# Minibinder mutations against a Spirochaetota response regulator

The starting design was a 71-residue minibinder that rested its third and fourth helices against a response regulator transcription factor from a Spirochaetota bacterium. All structures were computed, and every binding outcome was judged from those predicted interfaces, with nothing measured.

Target sequence: MAIVPELIKVFIIEDENLVRDTLAQSLELVDNINVVGTSENISSSIGDIKATKPDVLIVDVRLKNENGIEASKNVLKLMPAVKIIILSGYFNDSLAANALAAGASAFLSKSIAISHLVAAIFHVMVHNSFYAPQLPDEVLEDIMVKNKTSKRLCALSKREKEVLQLIAKEYSTKDIATMLGISEKTVRNHKSNIMAKLGITSHVGLIKYAYYMAMI

Starting binder: SAQEEEIRREFREIFGGKASEEDLEGFMRMPLEEQLAMLEAAAAFKAAGNPSLYNAVLKQVKKVAAEILRQ

Modelled complex:
């Protein structure tokens, strides 16, 4: 039986000052929740996170020059017991799957009320299952099954990541082919594979995904 | 609905006389996922013998319920 503390220590990672300060102030108003630290990114705050020993880490997906989901893996390697809540401005099945695969405890839209974030904090303290209540049940079940069977969830190859990054910067197929030393046919094949892997069917969707994954 | 009646029953079981019928009225207006998260957490803290966190959940439920009813 895991020890359930009397006080829930929360650390907030959010690069937008007003949002970060508002979250911290709002959470401090809740009995037995203590915001022990805040930061703009994970990479510069590993020492502070270790020193404060939070029970819950709240992480924005898109951080300044940092992918919050990927950076959270490093925190979990050092502190496996921490509960990570991922907040996302872009709600996408592939992002949720990435959060689960990274070991996050929850994946929530940034549009939720503070009361729901508080409920999620209490929930992750007592439950070990991935909490993503804003996903349709069938989508969540599919993500959970694929994760358990070791199926690669939305993992792009190194070359596919390079192609996606250039697409999101709005280079033409011809330019991408030249820049990467490959044929235009190969670029188009990569784009098709990327779209299938991510479950994204539009150019705007690809740009949003690249943005939130800090590829641009 | 049958789900709403089950949630009302669970609320009364978990919080008992510590929460009023007015608290329940406001609670039922919260989004379903918040309702479920709060009930599950309160039940787990109660079962684990953690009255401090159980009372924190209860106080939060009362606060949100009151805010909703004022709207």
């Amino acid at each position: 039986m895991a020890i359930v503390p009397e006080l829930i220590k929360v650390f907030i990672i959010e690069d937008e000052n007003l949002v970060r300060d508002t979250l911290a102030q709002s959470l401090e108003l809740v009995d037995n929740i203590n915001v022990v630290g805040t930061s703009e990114n994970i990479s510069s705050s590993i020492g502070d996170i270790k020193a404060t020993k939070p029970d819950v880490l709240i992480v924005d997906v898109r951080l300044k020059n940092e992918n919050g989901i990927e950076a959270s893996k490093n925190v979990l390697k050092l502190m496996p017991a921490v509960k990570i809540i991922i907040l996302s401005g872009y709600f996408n099945d592939s992002l949720a799957a990435n959060a689960l695969a990274a070991g996050a405890s929850a994946f929530l839209s940034k549009s939720i009320a503070i009361s729901h974030l508080v409920a999620a904090i209490f929930h992750v303290m007592v439950h070990n299952s991935f909490y993503a209540p804003q996903l349709p049940d069938e989508v969540l079940e599919d993500i959970m099954v694929k994760n358990k069977t070791s199926k690669r969830l939305c993992a792009l190859s190194k070359r596919e990541k390079e192609v996606l990054q250039l697409i999101a910067k709005e280079y033409s197929t011809k330019d991408i082919a030249t820049m990467l030393g490959i044929s235009e046919k190969t670029v188009r094949n990569h784009k098709s594979n990327i779209m299938a892997k991510l479950g994204i069917t539009s150019h705007v969707g690809l740009i949003k995904y690249a943005y939130y994954m800090a590829m641009i | 609905s049958a789900q709403e009646e089950e949630i009302r029953r669970e609320f009364r079981e978990i919080f008992g006389g510590k929460a009023s019928e007015e608290d329940l009225e406001g609670f039922m207006r919260m989004p379903l996922e918040e309702q479920l998260a709060m009930l599950e957490a309160a039940a787990a803290f109660k079962a684990a013998g953690n009255p401090s966190l159980y009372n924190a959940v209860l106080k939060q439920v009362k606060k949100v319920a009151a805010e909703i009813l004022r709207q």

Binder helix 3 ran along the target helix spanning Ser115 to Val126, presenting Ala37, Met38, Ala41, Ala44 and Phe45. The following loop reached the target's N-terminal backbone through Asn50. Helix 4 covered target Ile8, the Val30 to Asn32 loop and Phe122, and its Lys59 formed a salt bridge with target Asp31. Each mutant was made from the current lead, the best design at that point, and compared with it.

Mutant 1. Glu33Ser, in helix 3, increased predicted affinity. The glutamate had packed against target His116 and Pro133. Serine kept the proline contact, hydrogen-bonded to His116 and made a backbone hydrogen bond to target Tyr131. The shorter side chain may have let this end of the helix settle closer. This mutant became the current lead.

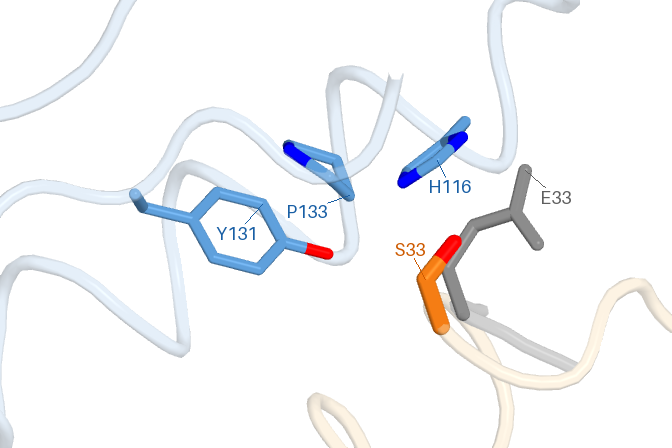
Glu33Ser beside target His116, Tyr131 and Pro133, with the old side chain in gray, the new one in orange and target residues in blue. Here and below, any dashes link polar atoms that lie close in one sampled model; the text goes by what most predictions agree on, which may be fewer bonds.

Mutant 2. With Met38Tyr in helix 3 and Lys63Arg in helix 4, the modelled interface improved. Tyrosine preserved methionine's packing on target Ala119 and Phe122 and added a hydrogen bond to the backbone of target Ser115. Arginine hydrogen-bonded to the backbone of target Leu29, which lysine had only grazed. Binder Ser33 lost its bond to target His116. Either new bond could have contributed to the gain, and both mutations were carried forward.

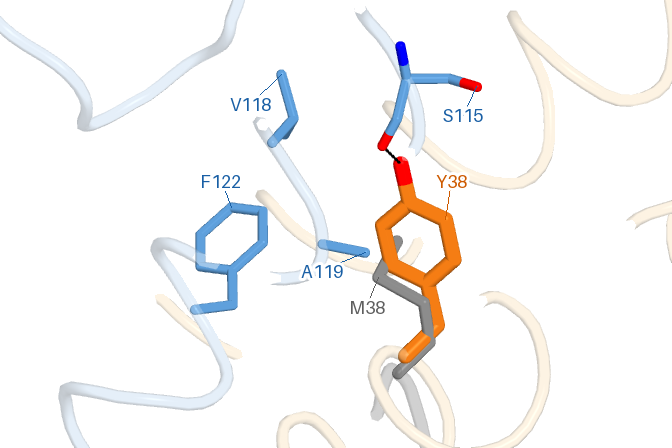
Met38Tyr with target Ser115, Val118, Ala119 and Phe122.

Mutant 3. Ala37Tyr in helix 3, paired with Ser52Gly in helix 4, sharply decreased predicted affinity. The complex could not be modelled with confidence. Ala37 had sat against target Ala119, where a ring may not fit. Ser52 had touched target Glu6 and hydrogen-bonded to target Asn32, whereas glycine lacks the hydroxyl and tends to loosen helices. Either mutation could have been responsible, and neither was kept.

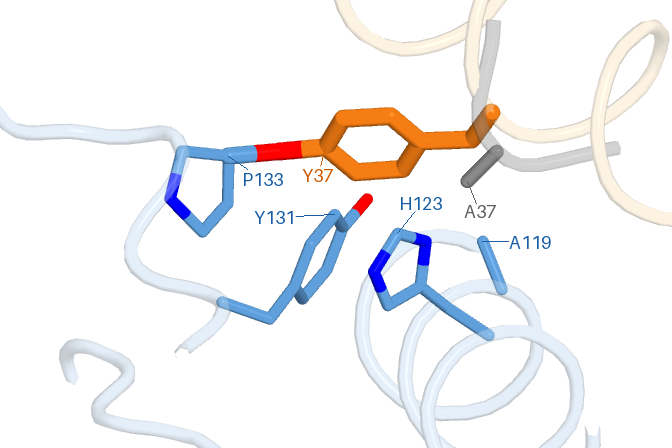
Ala37Tyr with target Ala119, His123, Tyr131 and Pro133.

Mutant 4. The modelled interface deteriorated with Tyr38Ile and Ser52Lys. Isoleucine still touched target Ala119 but lost tyrosine's contact with Phe122 and its bond to the Ser115 backbone. Lysine traded serine's hydrogen bond to target Asn32 for a salt bridge with target Glu6. The new charge pair apparently did not offset the losses, and the current lead stayed.

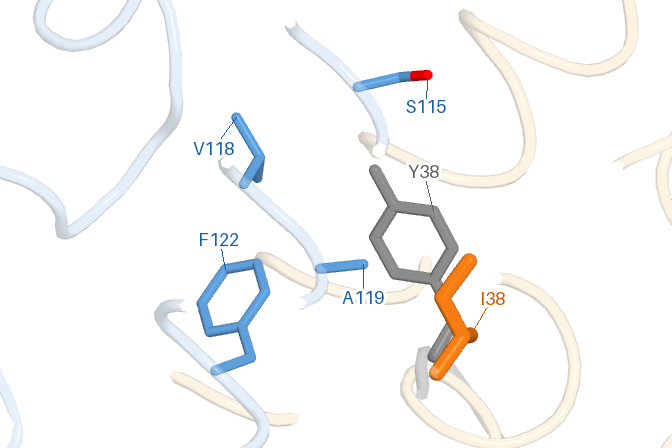
Tyr38Ile with target Ser115, Val118, Ala119 and Phe122.

Mutant 5. Ala41Phe, in helix 3, caused a large decrease in predicted affinity. Alanine had packed on target Phe122 near the middle of the interface, and the mutant had no reliable placement on the target. The two helices probably lay too close here to admit a ring, and the alanine was retained.

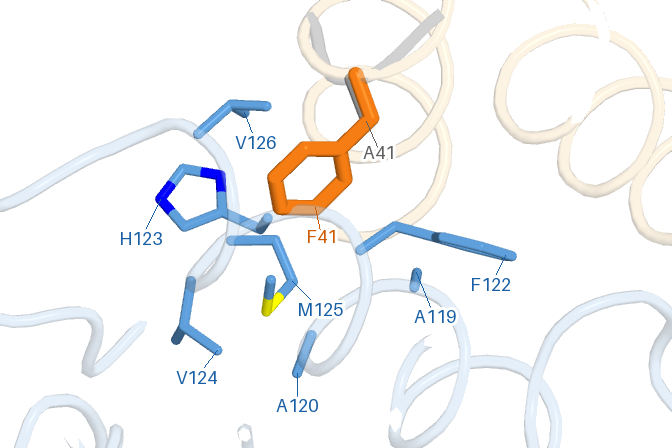
Ala41Phe laid onto the earlier design's pose, with target Ala119, Phe122, His123 and Val126 among the residues drawn.

Mutant 6. Under Ala43Gly in helix 3 and Gln60Glu in helix 4, the modelled interface deteriorated severely. Position 43 made no consistent target contact in either form. Glutamate touched target Val30 and Val118 as glutamine had, while binder Tyr38 lost contact with target Phe122. These small shifts did not explain so large a drop. A charge beside two valines, or a helix weakened by glycine, might have. Both mutations were discarded.

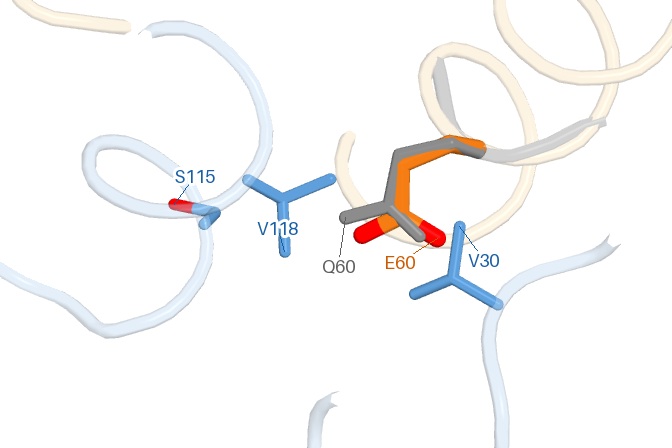
Gln60Glu with target Val30, Ser115 and Val118.

Mutant 7. Gln60Val alone decreased predicted affinity. Glutamine had reached both target Val30 and Val118, but valine reached only Val118. Although it matched its nonpolar neighbours, valine was perhaps too short, and its branching suits a helix poorly. The current lead kept Gln60.

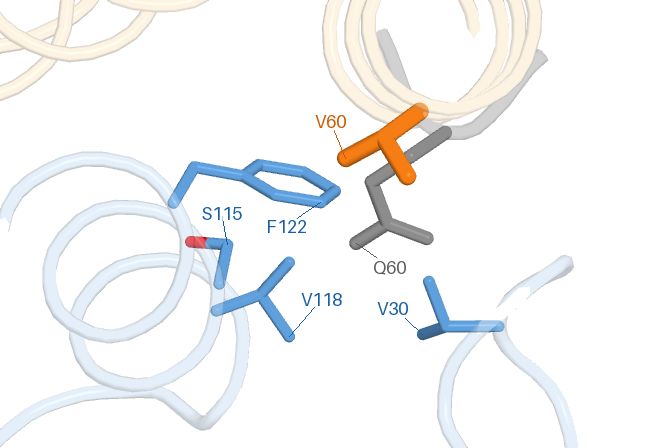
Gln60Val with target Val30, Ser115, Val118 and Phe122.

Mutant 8. Combining Ala44Val in helix 3 with Ser52Arg made the modelled interface deteriorate. Valine packed on target Val126 just as alanine had. Arginine, like lysine earlier, formed a salt bridge with target Glu6 and gave up the bond to target Asn32. The repeated pattern suggested that serine's bond mattered, though neither mutant isolated position 52. The pair was dropped.

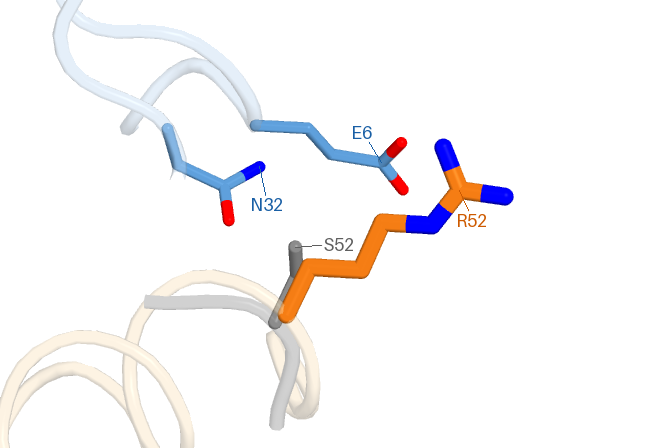
Ser52Arg with target Glu6 and Asn32.

Mutant 9. Predicted affinity decreased steeply with Ala56Trp, in helix 4. Alanine had nestled against target Asp31, Asn32 and Phe122, and with tryptophan no trustworthy complex emerged. The large indole probably could not fit that snug space, and the current lead was unchanged.

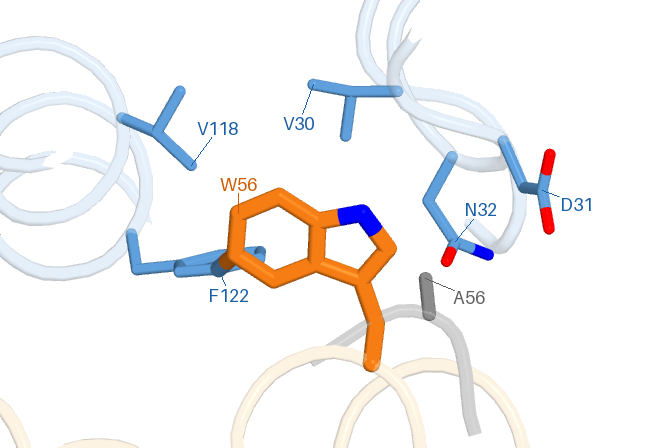
Ala56Trp with target Val30, Asp31, Asn32, Val118 and Phe122.

Mutant 10. Asn50Lys, in the loop between helices 3 and 4, improved the modelled interface. Lysine kept asparagine's hydrogen bond to the backbone of target Val4 and added a salt bridge with target Glu6. Binder Leu53 gained contact with Val4, while Tyr38 lost target Phe122 and Ser52 lost Glu6. Unlike the basic residues at position 52, this one paired with Glu6 without costing a hydrogen bond, which may explain the gain. The mutant became the current lead.

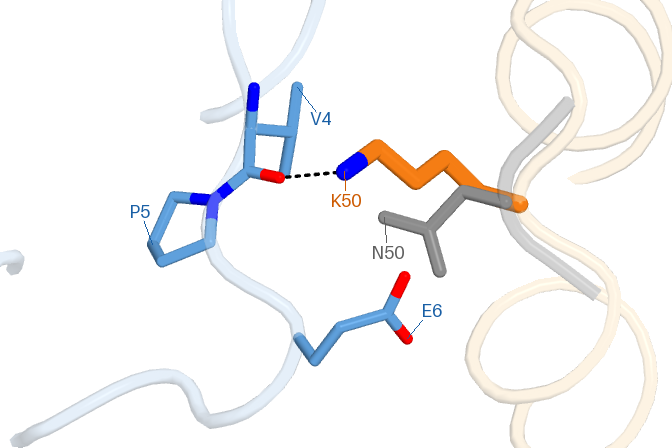
Asn50Lys with target Val4, Pro5 and Glu6.

Mutant 11. Leu53Met, in helix 4, left predicted affinity essentially unchanged. Both side chains packed on target Glu6, Ile8 and Asn32, and methionine exchanged leucine's contact with target Val4 for one with Phe122. Two similarly sized hydrophobic residues seemed to fill this site equally well. Leucine stayed.

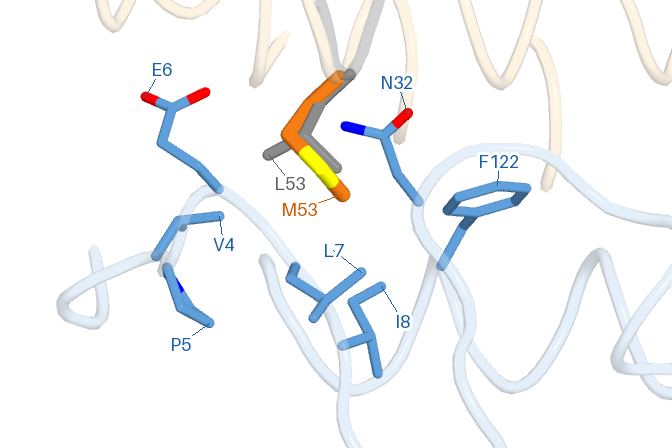
Leu53Met with target Val4, Glu6, Ile8, Asn32 and Phe122 among the residues drawn.

Mutant 12. For Val64Leu, in helix 4, predicted affinity decreased. Both residues touched target Ser115. Elsewhere, binder Tyr38 regained target Phe122, but Ser33 lost its backbone bond to target Tyr131. The longer side chain may have nudged that end of the interface apart, and the mutation was not adopted.

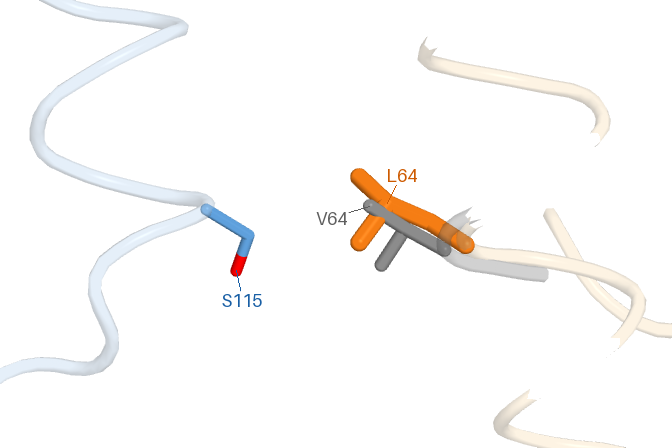
Val64Leu beside target Ser115.

Mutant 13. The modelled interface held about level with Ala44Lys. Lysine maintained alanine's packing on target Val126 and also touched target Met1. Position 44 appeared to have room for a long, flexible side chain, but the extra contact at the chain's end brought no clear benefit. The current lead kept alanine.

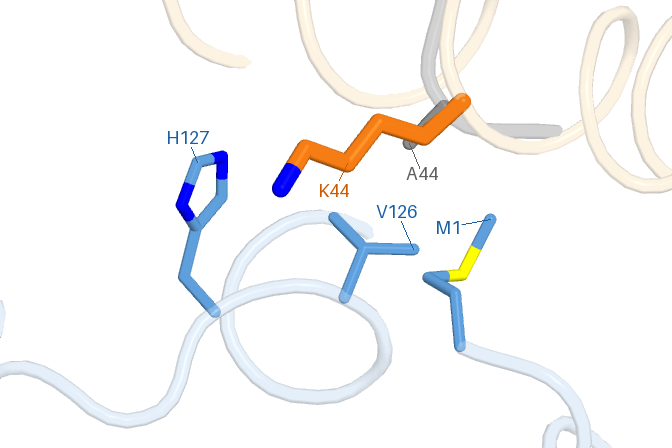
Ala44Lys with target Met1, Val126 and His127.

Mutant 14. Phe45Tyr in helix 3, together with Leu53Asn, made the modelled interface deteriorate drastically. No dependable binding arrangement was found. Phe45 had packed on target Val4, Phe122 and Val126, and Leu53 on target Val4, Glu6, Ile8 and Asn32. Both mutations put polar groups into a largely hydrophobic cluster, probably without partners to replace the water they would shed. Their effects could not be separated, and neither was kept.

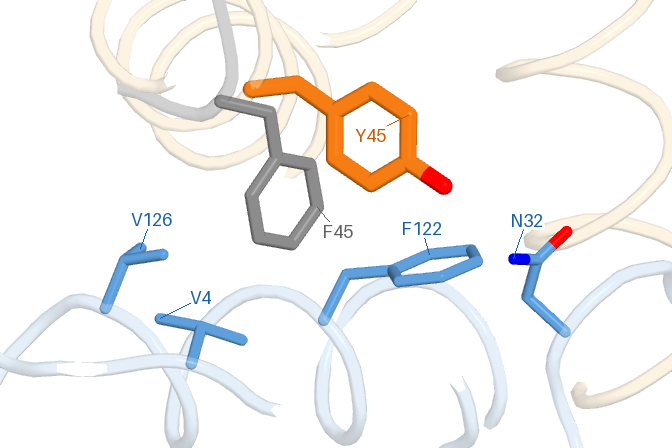
Phe45Tyr laid onto the earlier design's pose, with target Val4, Asn32, Phe122 and Val126.

Mutant 15. Gln60Phe made little difference to predicted affinity. Glutamine by then touched only target Val118, whereas the ring also reached Val30 and Ser115. Binder Glu34 gained a hydrogen bond to target His116 and contact with Ala119, and Tyr38 regained target Phe122. However, binder Phe45 lost Phe122, Leu53 lost target Val4, and the salt bridge from Lys50 to target Glu6 broke. Gains at one end seemed to cancel losses at the other, and the current lead stood.

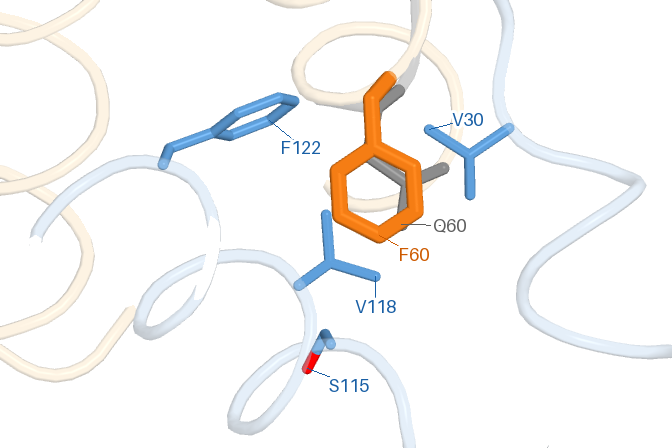
Gln60Phe with target Val30, Ser115, Val118 and Phe122.

The best design overall was mutant 10, carrying Glu33Ser, Met38Tyr, Asn50Lys and Lys63Arg. Its interface was confidently modelled, and its predicted affinity was far above that of the starting design.

Final binder: SAQEEEIRREFREIFGGKASEEDLEGFMRMPLSEQLAYLEAAAAFKAAGKPSLYNAVLKQVKRVAAEILRQ

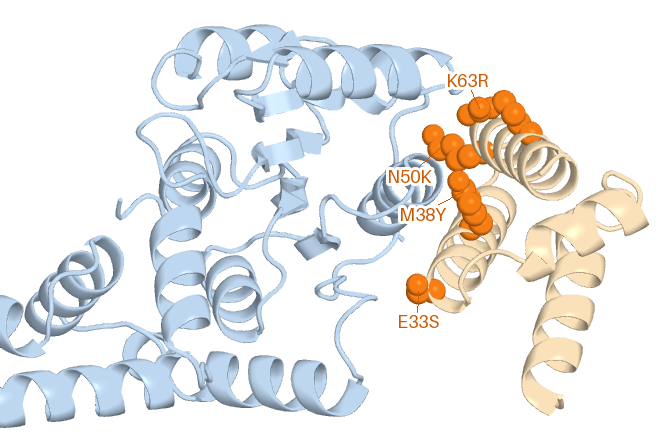
The whole final complex, with the target in pale blue, the binder in pale orange and side chains that differ from the start as orange spheres.

The predictions favored a hydrophobic centre, with binder Phe45, Leu53 and Val57 covering target Val4, Ile8, Phe122 and Val126, and methionine an acceptable substitute at 53. Binder positions 41 and 56, and possibly 37, needed small side chains. Position 44 tolerated lysine, position 60 did better with glutamine or phenylalanine than with valine, and position 64 preferred valine to leucine.

Around that centre, the models favored polar anchors: binder Ser33 to target Tyr131, Lys50 to target Val4 and Glu6, and probably Tyr38 to the target Ser115 backbone and Ser52 to target Asn32. Binder Glu34 and Lys59 also held their original bonds to target Ser115 and Asp31. Arg63 made no steady contact in the final model, so its value remained uncertain.

The clearest thing to avoid was a large ring at binder position 41 or 56. On the weaker evidence of paired mutations, the predictions also argued against polar groups at 45 and 53, a negative charge at 60, glycine within the helices, and trading the hydrogen bond at 52 for a salt bridge.